The target is a pyrophosphorylase from Frankia, or possibly one domain of it: MARVVSTDTARDAIGRMQQIINSGLSQEIQNLEREGQLLSDPNNWDGGLAVQFRADIWPQTKTALDNAVTQLGALQQKVSQINTDIMNAGGN

The starting design is a 90-residue minibinder: MEEEESEKSEIKKIRKELEFIRRMLRFIRRLRSKDEDGKAHALALFEAARKFFEKMAEAISDEEDDPSVPPEFKTVKKLIRAALEELEEQ

The site is mostly helical. The binder's first helix runs along target residues from Leu49 to Lys78, its second lies against the stretch from Ile20 to Leu39, and its third reaches Met17, Leu75 and Val79. All structures and binding effects here come from computation, not experiment. Each variant is compared with its parent, the best design so far.

## Variant 1: position 24

Met24, in the binder's first helix, packs against target Phe53, Ile57 and Thr61. Would you expect methionine 24 to phenylalanine to help the binder engage the target?

No, it is predicted to hinder engagement. The ring keeps those neighbors and adds target Trp58, while binder Glu10 loses target Lys78. A rigid ring may fit here less comfortably than flexible methionine.

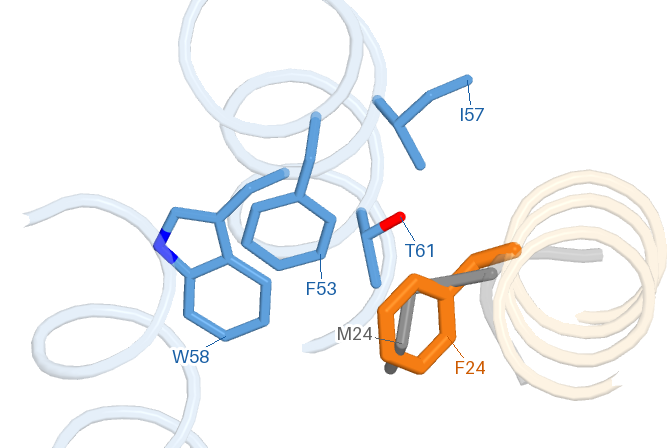
Methionine 24 to phenylalanine, with the old side chain gray, the new one orange, and target Phe53, Ile57, Trp58 and Thr61 blue. Dashes in these pictures mark polar contacts in a single prediction; the description keeps to bonds found in a majority of the models.

## Variant 2: position 62

Asp62, in a binder loop, has no consistent contact with the target. Is aspartate 62 to tyrosine an improvement or a regression?

Neither; predicted binding is on par with the parent. Tyrosine reaches target Ile14 and Met17, but this peripheral packing seems to add little.

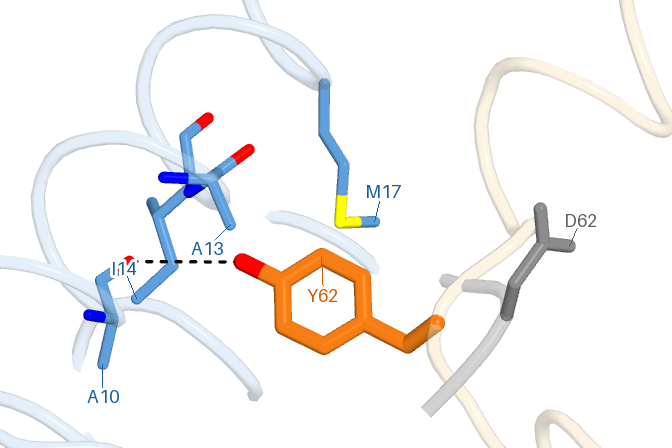
Aspartate 62 to tyrosine near target Ala10, Ala13, Ile14 and Met17, with the old binder laid onto the new pose.

## Variant 3: position 41

His41, in the binder's second helix, rests against target Leu39 and Asn44. Imagine a version differing only by histidine 41 to serine. How would its affinity compare?

Its predicted affinity is lower. Serine keeps Leu39 but misses Asn44, and probably covers too little of the surface that histidine fills.

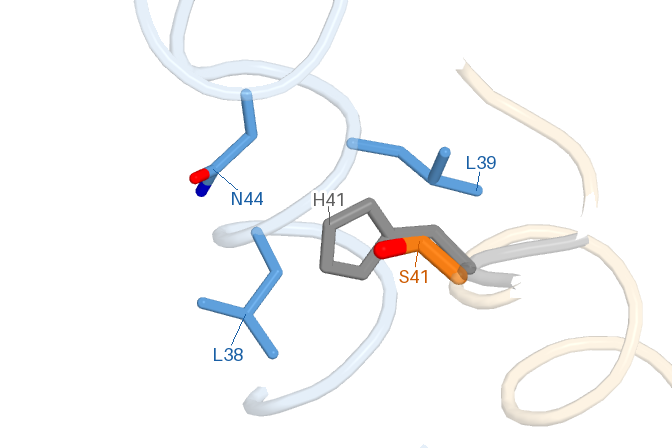
Histidine 41 to serine, with target Leu38, Leu39 and Asn44.

## Variant 4: position 58

Glu58, farther along the binder's second helix, touches target Ile20. Would you expect glutamate 58 to histidine to loosen the binder's hold?

No, the modelled hold is about the same. Histidine makes no lasting contact, suggesting that the glutamate's packing on Ile20 is dispensable.

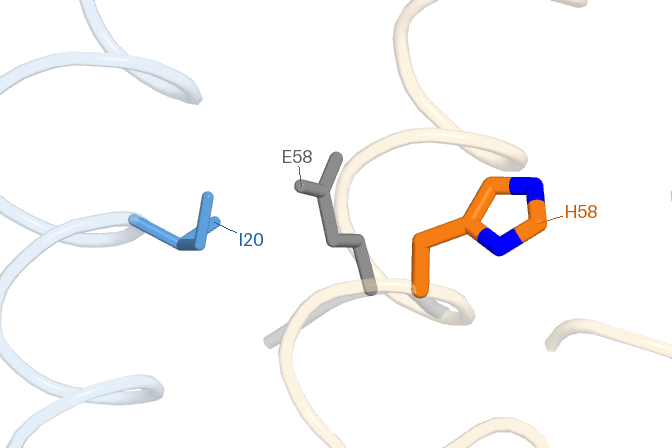
Glutamate 58 to histidine beside target Ile20.

## Variant 5: position 17

Glu17, in the binder's first helix, lies against target Ala64, Asn67 and Ala68 and hydrogen-bonds to Asn67. Before glutamate 17 to leucine goes on the order sheet, does it hurt binding?

Yes, predicted binding suffers badly, and the variant cannot be placed on the target with confidence. Leucine's side chain cannot hydrogen-bond, so losing the link to Asn67 is a likely cause.

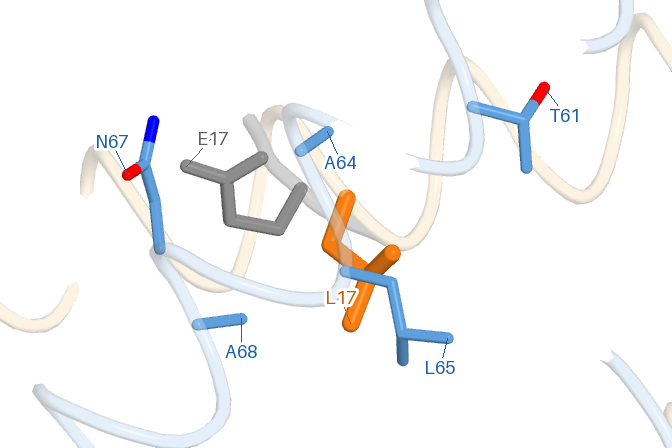
Glutamate 17 to leucine, with target Thr61, Ala64, Leu65, Asn67 and Ala68.

## Variant 6: position 17

The parent retains Glu17, with its packing and its bond to target Asn67. Is binding enhanced by glutamate 17 to valine?

No, computed binding is greatly diminished, and the placement is again uncertain. Valine is shorter than leucine and less suited to a helix, but their shared lack of a polar tip is the simplest explanation.

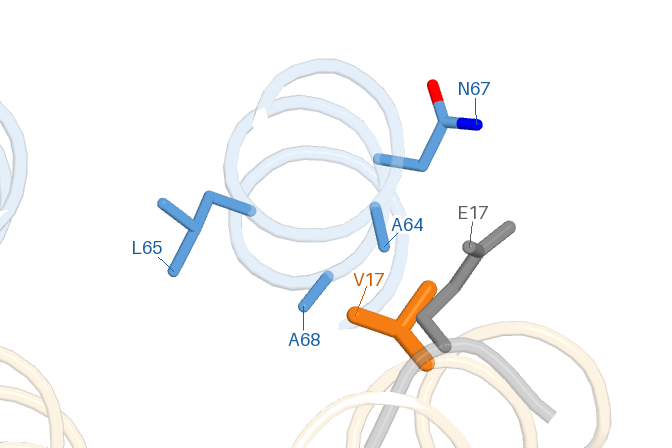
Glutamate 17 to valine near target Ala64, Leu65, Asn67 and Ala68, with the variant laid onto the earlier design's pose.

## Variant 7: position 48

Ala48, midway along the binder's second helix, sits against target Leu32. Would you expect alanine 48 to isoleucine to help engagement?

No, it should hinder engagement severely, according to the prediction, and no reliable binding arrangement emerges. The helices probably approach too closely here to admit a bulky, branched side chain.

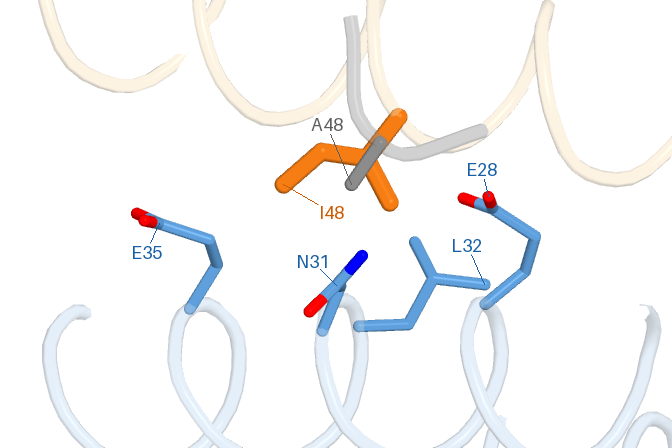
Alanine 48 to isoleucine, with target Glu28, Asn31, Leu32 and Glu35.

## Variant 8: position 20

Phe20, in the binder's first helix, packs against target Ala64. Is phenylalanine 20 to tyrosine an improvement or a regression?

It is a predicted improvement, and this variant becomes the parent. Tyrosine touches the same Ala64, so the contacts do not explain the gain. Its hydroxyl may suit a partly exposed position near polar target Gln60.

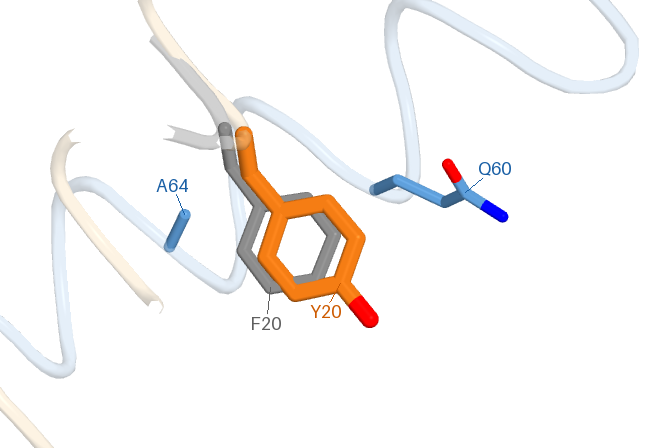
Phenylalanine 20 to tyrosine, with target Gln60 and Ala64.

## Variant 9: position 45

Leu45, in the binder's second helix, contacts target Glu35 and Phe53. Imagine the Tyr20 parent altered only by leucine 45 to lysine. How would its affinity compare?

The expected affinity is far lower, with no dependable pose. Although lysine could in principle pair with Glu35, its charge would probably be buried among hydrophobic target residues such as Leu32 and Phe53, where shedding water is costly.

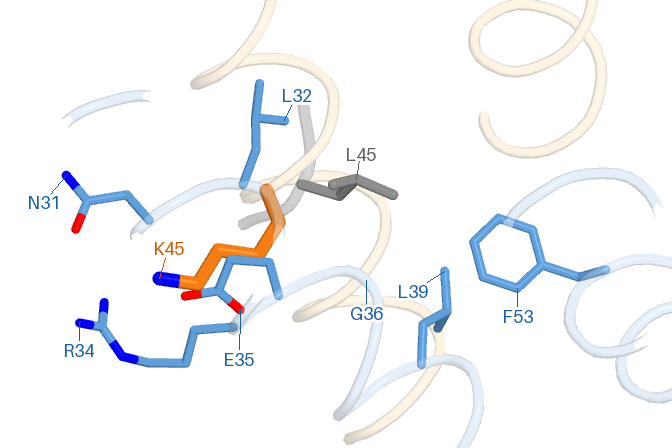
Leucine 45 to lysine near target Leu32, Glu35, Leu39 and Phe53, with the variant laid onto the earlier design's pose.

## Variant 10: position 52

Phe52, in the binder's second helix, nestles among target Leu25, Glu28, Ile29, Leu32, Leu65 and Val69. Would you expect phenylalanine 52 to glutamine to loosen the hold?

Yes, the predicted hold loosens drastically, leaving the binder's position in doubt. The ring appears to anchor the interface in a largely hydrophobic pocket, which a smaller, polar amide would fill poorly.

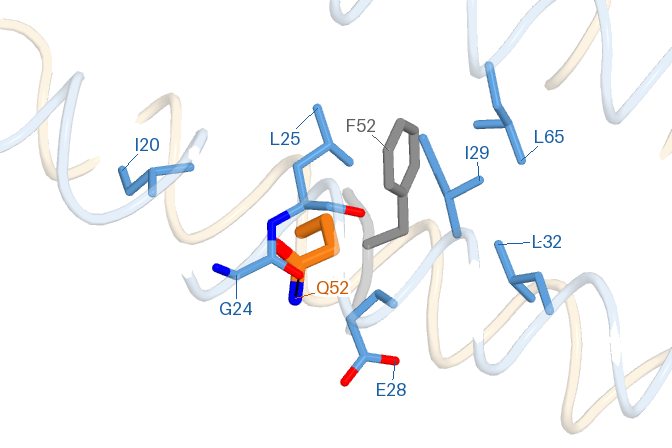
Phenylalanine 52 to glutamine, with target Leu25, Glu28, Ile29, Leu32 and Leu65.

## Variant 11: position 28

Ile28, late in the binder's first helix, touches target Leu39 and Phe53. Before ordering isoleucine 28 to threonine, should we expect it to hurt binding?

No, it is essentially neutral in the prediction, and the parent stays. Threonine only grazes Phe53, so close packing at this position seems optional, even beside hydrophobic target residues.

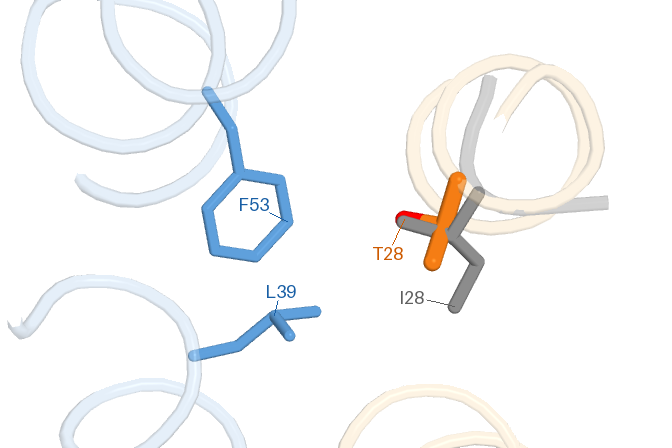
Isoleucine 28 to threonine, with target Leu39 and Phe53.

## Variant 12: position 55

Lys55, in the binder's second helix, stretches along target Ile20, Gly24, Leu25 and Glu28. Is binding enhanced by lysine 55 to tryptophan?

No, modelled binding is sharply diminished, and no trustworthy pose is found. Lysine's slender chain can lie along the target helix with its charge near Glu28. Tryptophan gives up that charge and may be too broad for the space.

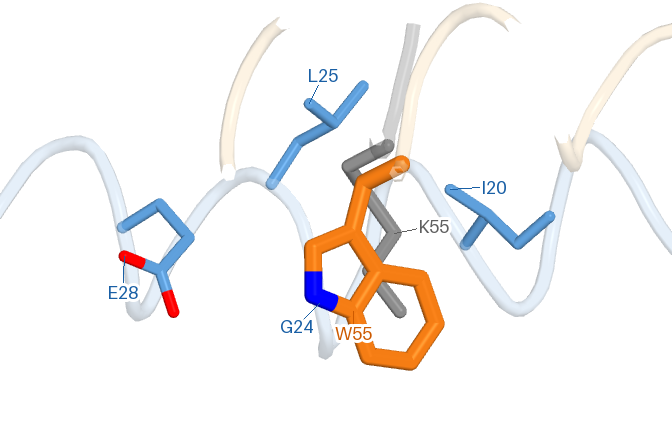
Lysine 55 to tryptophan, with target Ile20, Gly24, Leu25 and Glu28.

## Variant 13: position 24

In the Tyr20 parent, binder Met24 still touches target Phe53, Ile57 and Thr61. Would you expect methionine 24 to phenylalanine to help in this background?

No, it is predicted to hinder engagement greatly. The ring again reaches target Trp58, but binder Glu17 loses target Ala68 and binder His41 loses target Asn44. Accommodating the ring plausibly disturbs the fit elsewhere.

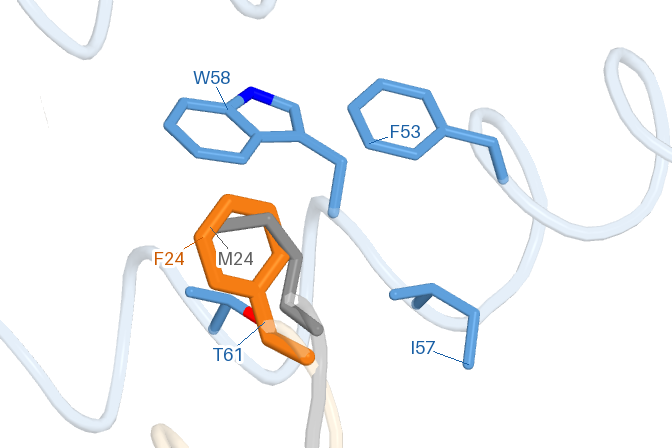
Methionine 24 to phenylalanine, with target Phe53, Ile57, Trp58 and Thr61.

## Variant 14: position 58

Binder Glu58 still rests on target Ile20. Is glutamate 58 to arginine an improvement or a regression?

Neither; computed binding is level with the parent. Arginine just brushes Ile20. With histidine and now a charge reversal tolerated, this position probably faces mostly solvent.

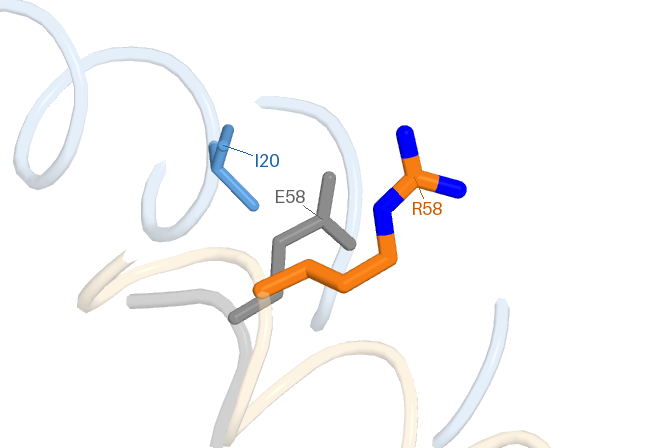
Glutamate 58 to arginine beside target Ile20.

## Variant 15: position 17

Binder Glu17 still packs against target Ala64, Asn67 and Ala68 and bonds to Asn67. Imagine glutamate 17 to leucine, this time in the Tyr20 parent. How would affinity compare?

Predicted affinity is far lower. Here the contacts can be examined: leucine packs on target Ala64, Leu65 and Ala68 but abandons Asn67, while binder Ile14 and Ile21 lose target Gln71 and Leu65, respectively. Hydrophobic packing apparently cannot replace a hydrogen bond that may help align the helix.

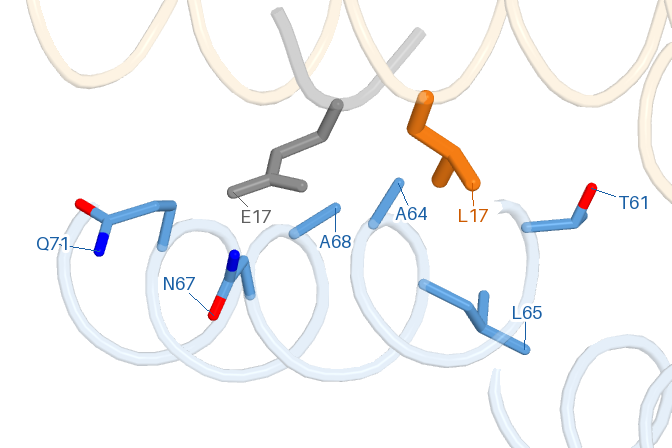
Glutamate 17 to leucine, with target Ala64, Leu65, Asn67, Ala68 and Gln71.

## Variant 16: position 24

Binder Met24 spans target Phe53, Ile57 and Thr61. Would you expect methionine 24 to asparagine to loosen the hold?

Yes, the modelled hold loosens. Asparagine keeps Ile57 and hydrogen-bonds to Thr61, but loses Phe53, and binder Tyr20 slips off target Ala64. Taken with phenylalanine, this suggests that the spot prefers a side chain that is long, nonpolar and flexible.

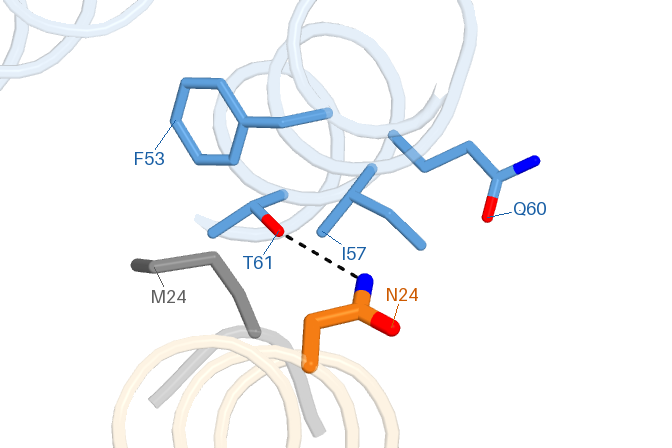
Methionine 24 to asparagine, with target Phe53, Ile57, Gln60 and Thr61.

## Variant 17: position 38

Gly38, near the start of the binder's second helix, scarcely contacts target Leu39 and Trp45. Before glycine 38 to leucine goes on the order sheet, does it hurt binding?

No, it is predicted to help, and this variant becomes the parent. Leucine packs against Trp45, probably filling empty space, and may also steady the helix. Binder His41 trades target Asn44 for a hydrogen bond to Glu35, and binder Lys51 reaches target Glu28. Other contacts shift too, so the gain may not come from Trp45 alone.

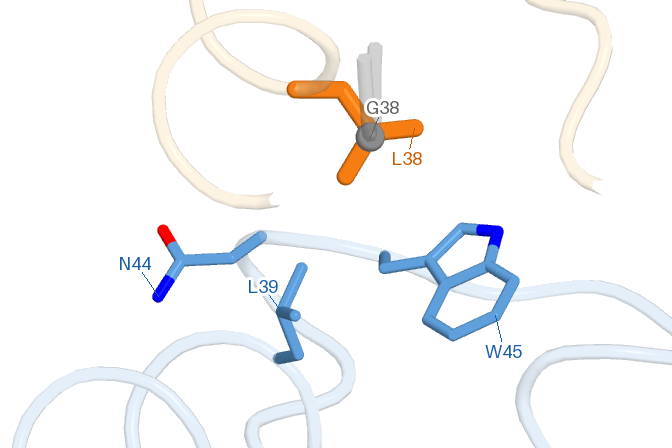
Glycine 38 to leucine, with target Leu39, Asn44 and Trp45.

## Variant 18: position 23

Arg23, in the binder's first helix, lightly touches target Ile57 and Gln60. Is binding enhanced by arginine 23 to histidine?

No, predicted binding is essentially unaltered, so the parent keeps its arginine. Histidine only skims Ile57, consistent with a position on the rim of the interface.

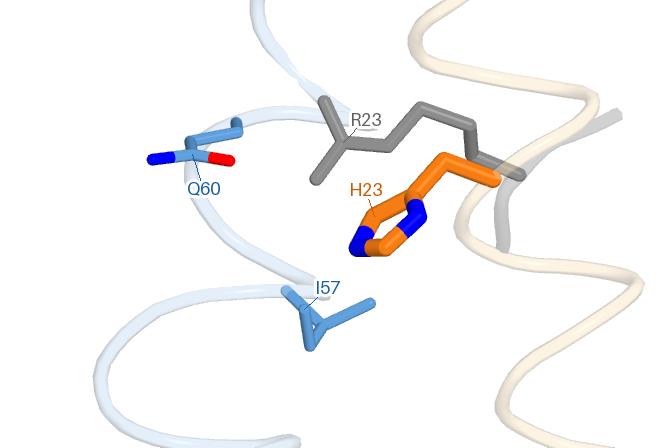
Arginine 23 to histidine, with target Ile57 and Gln60.

## What this target wants

The best design carries two mutations, phenylalanine 20 to tyrosine and glycine 38 to leucine. It is predicted to bind far better than the starting design, with a confidently modelled interface.

Its sequence is: MEEEESEKSEIKKIRKELEYIRRMLRFIRRLRSKDEDLKAHALALFEAARKFFEKMAEAISDEEDDPSVPPEFKTVKKLIRAALEELEEQ

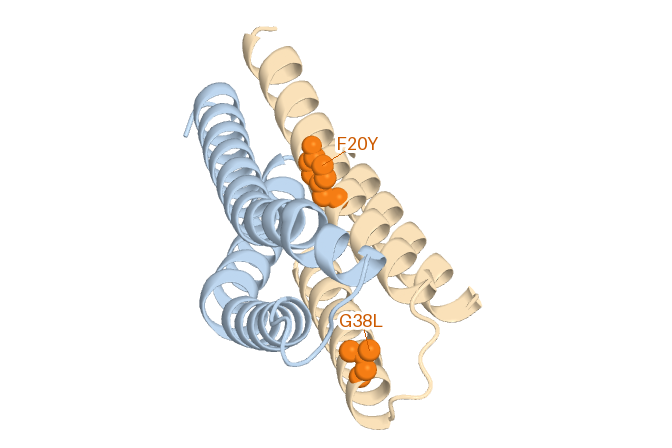
The whole final complex, with the target pale blue, the binder pale orange and the side chains that differ from the start as orange spheres.

The predictions favor a closely fitted hydrophobic center. On the binder, that means aromatic Phe52 in the pocket around target Leu25, Ile29 and Leu65, nonpolar Leu45 and small Ala48 against target Leu32, and flexible Met24 over target Phe53 and Ile57. Around that center, they favor binder Glu17 bonding to target Asn67, His41 near target Glu35 and Leu39, and slender Lys55 along the target helix at Leu25. Binder Tyr20 beside target Gln60 and Ala64, and Leu38 against target Trp45, supply the predicted gains.

The predictions argue against burying polar or charged groups at binder positions 24, 45 and 52, adding bulk at 24, 48 and 55, shrinking 41 to serine, or making 17 hydrophobic. Positions 23, 28, 58 and 62 tolerate the substitutions tried without gaining from them. An added contact is not enough in itself: the modelled gains come at the margins of the site, with the central packing and the bond to target Asn67 preserved.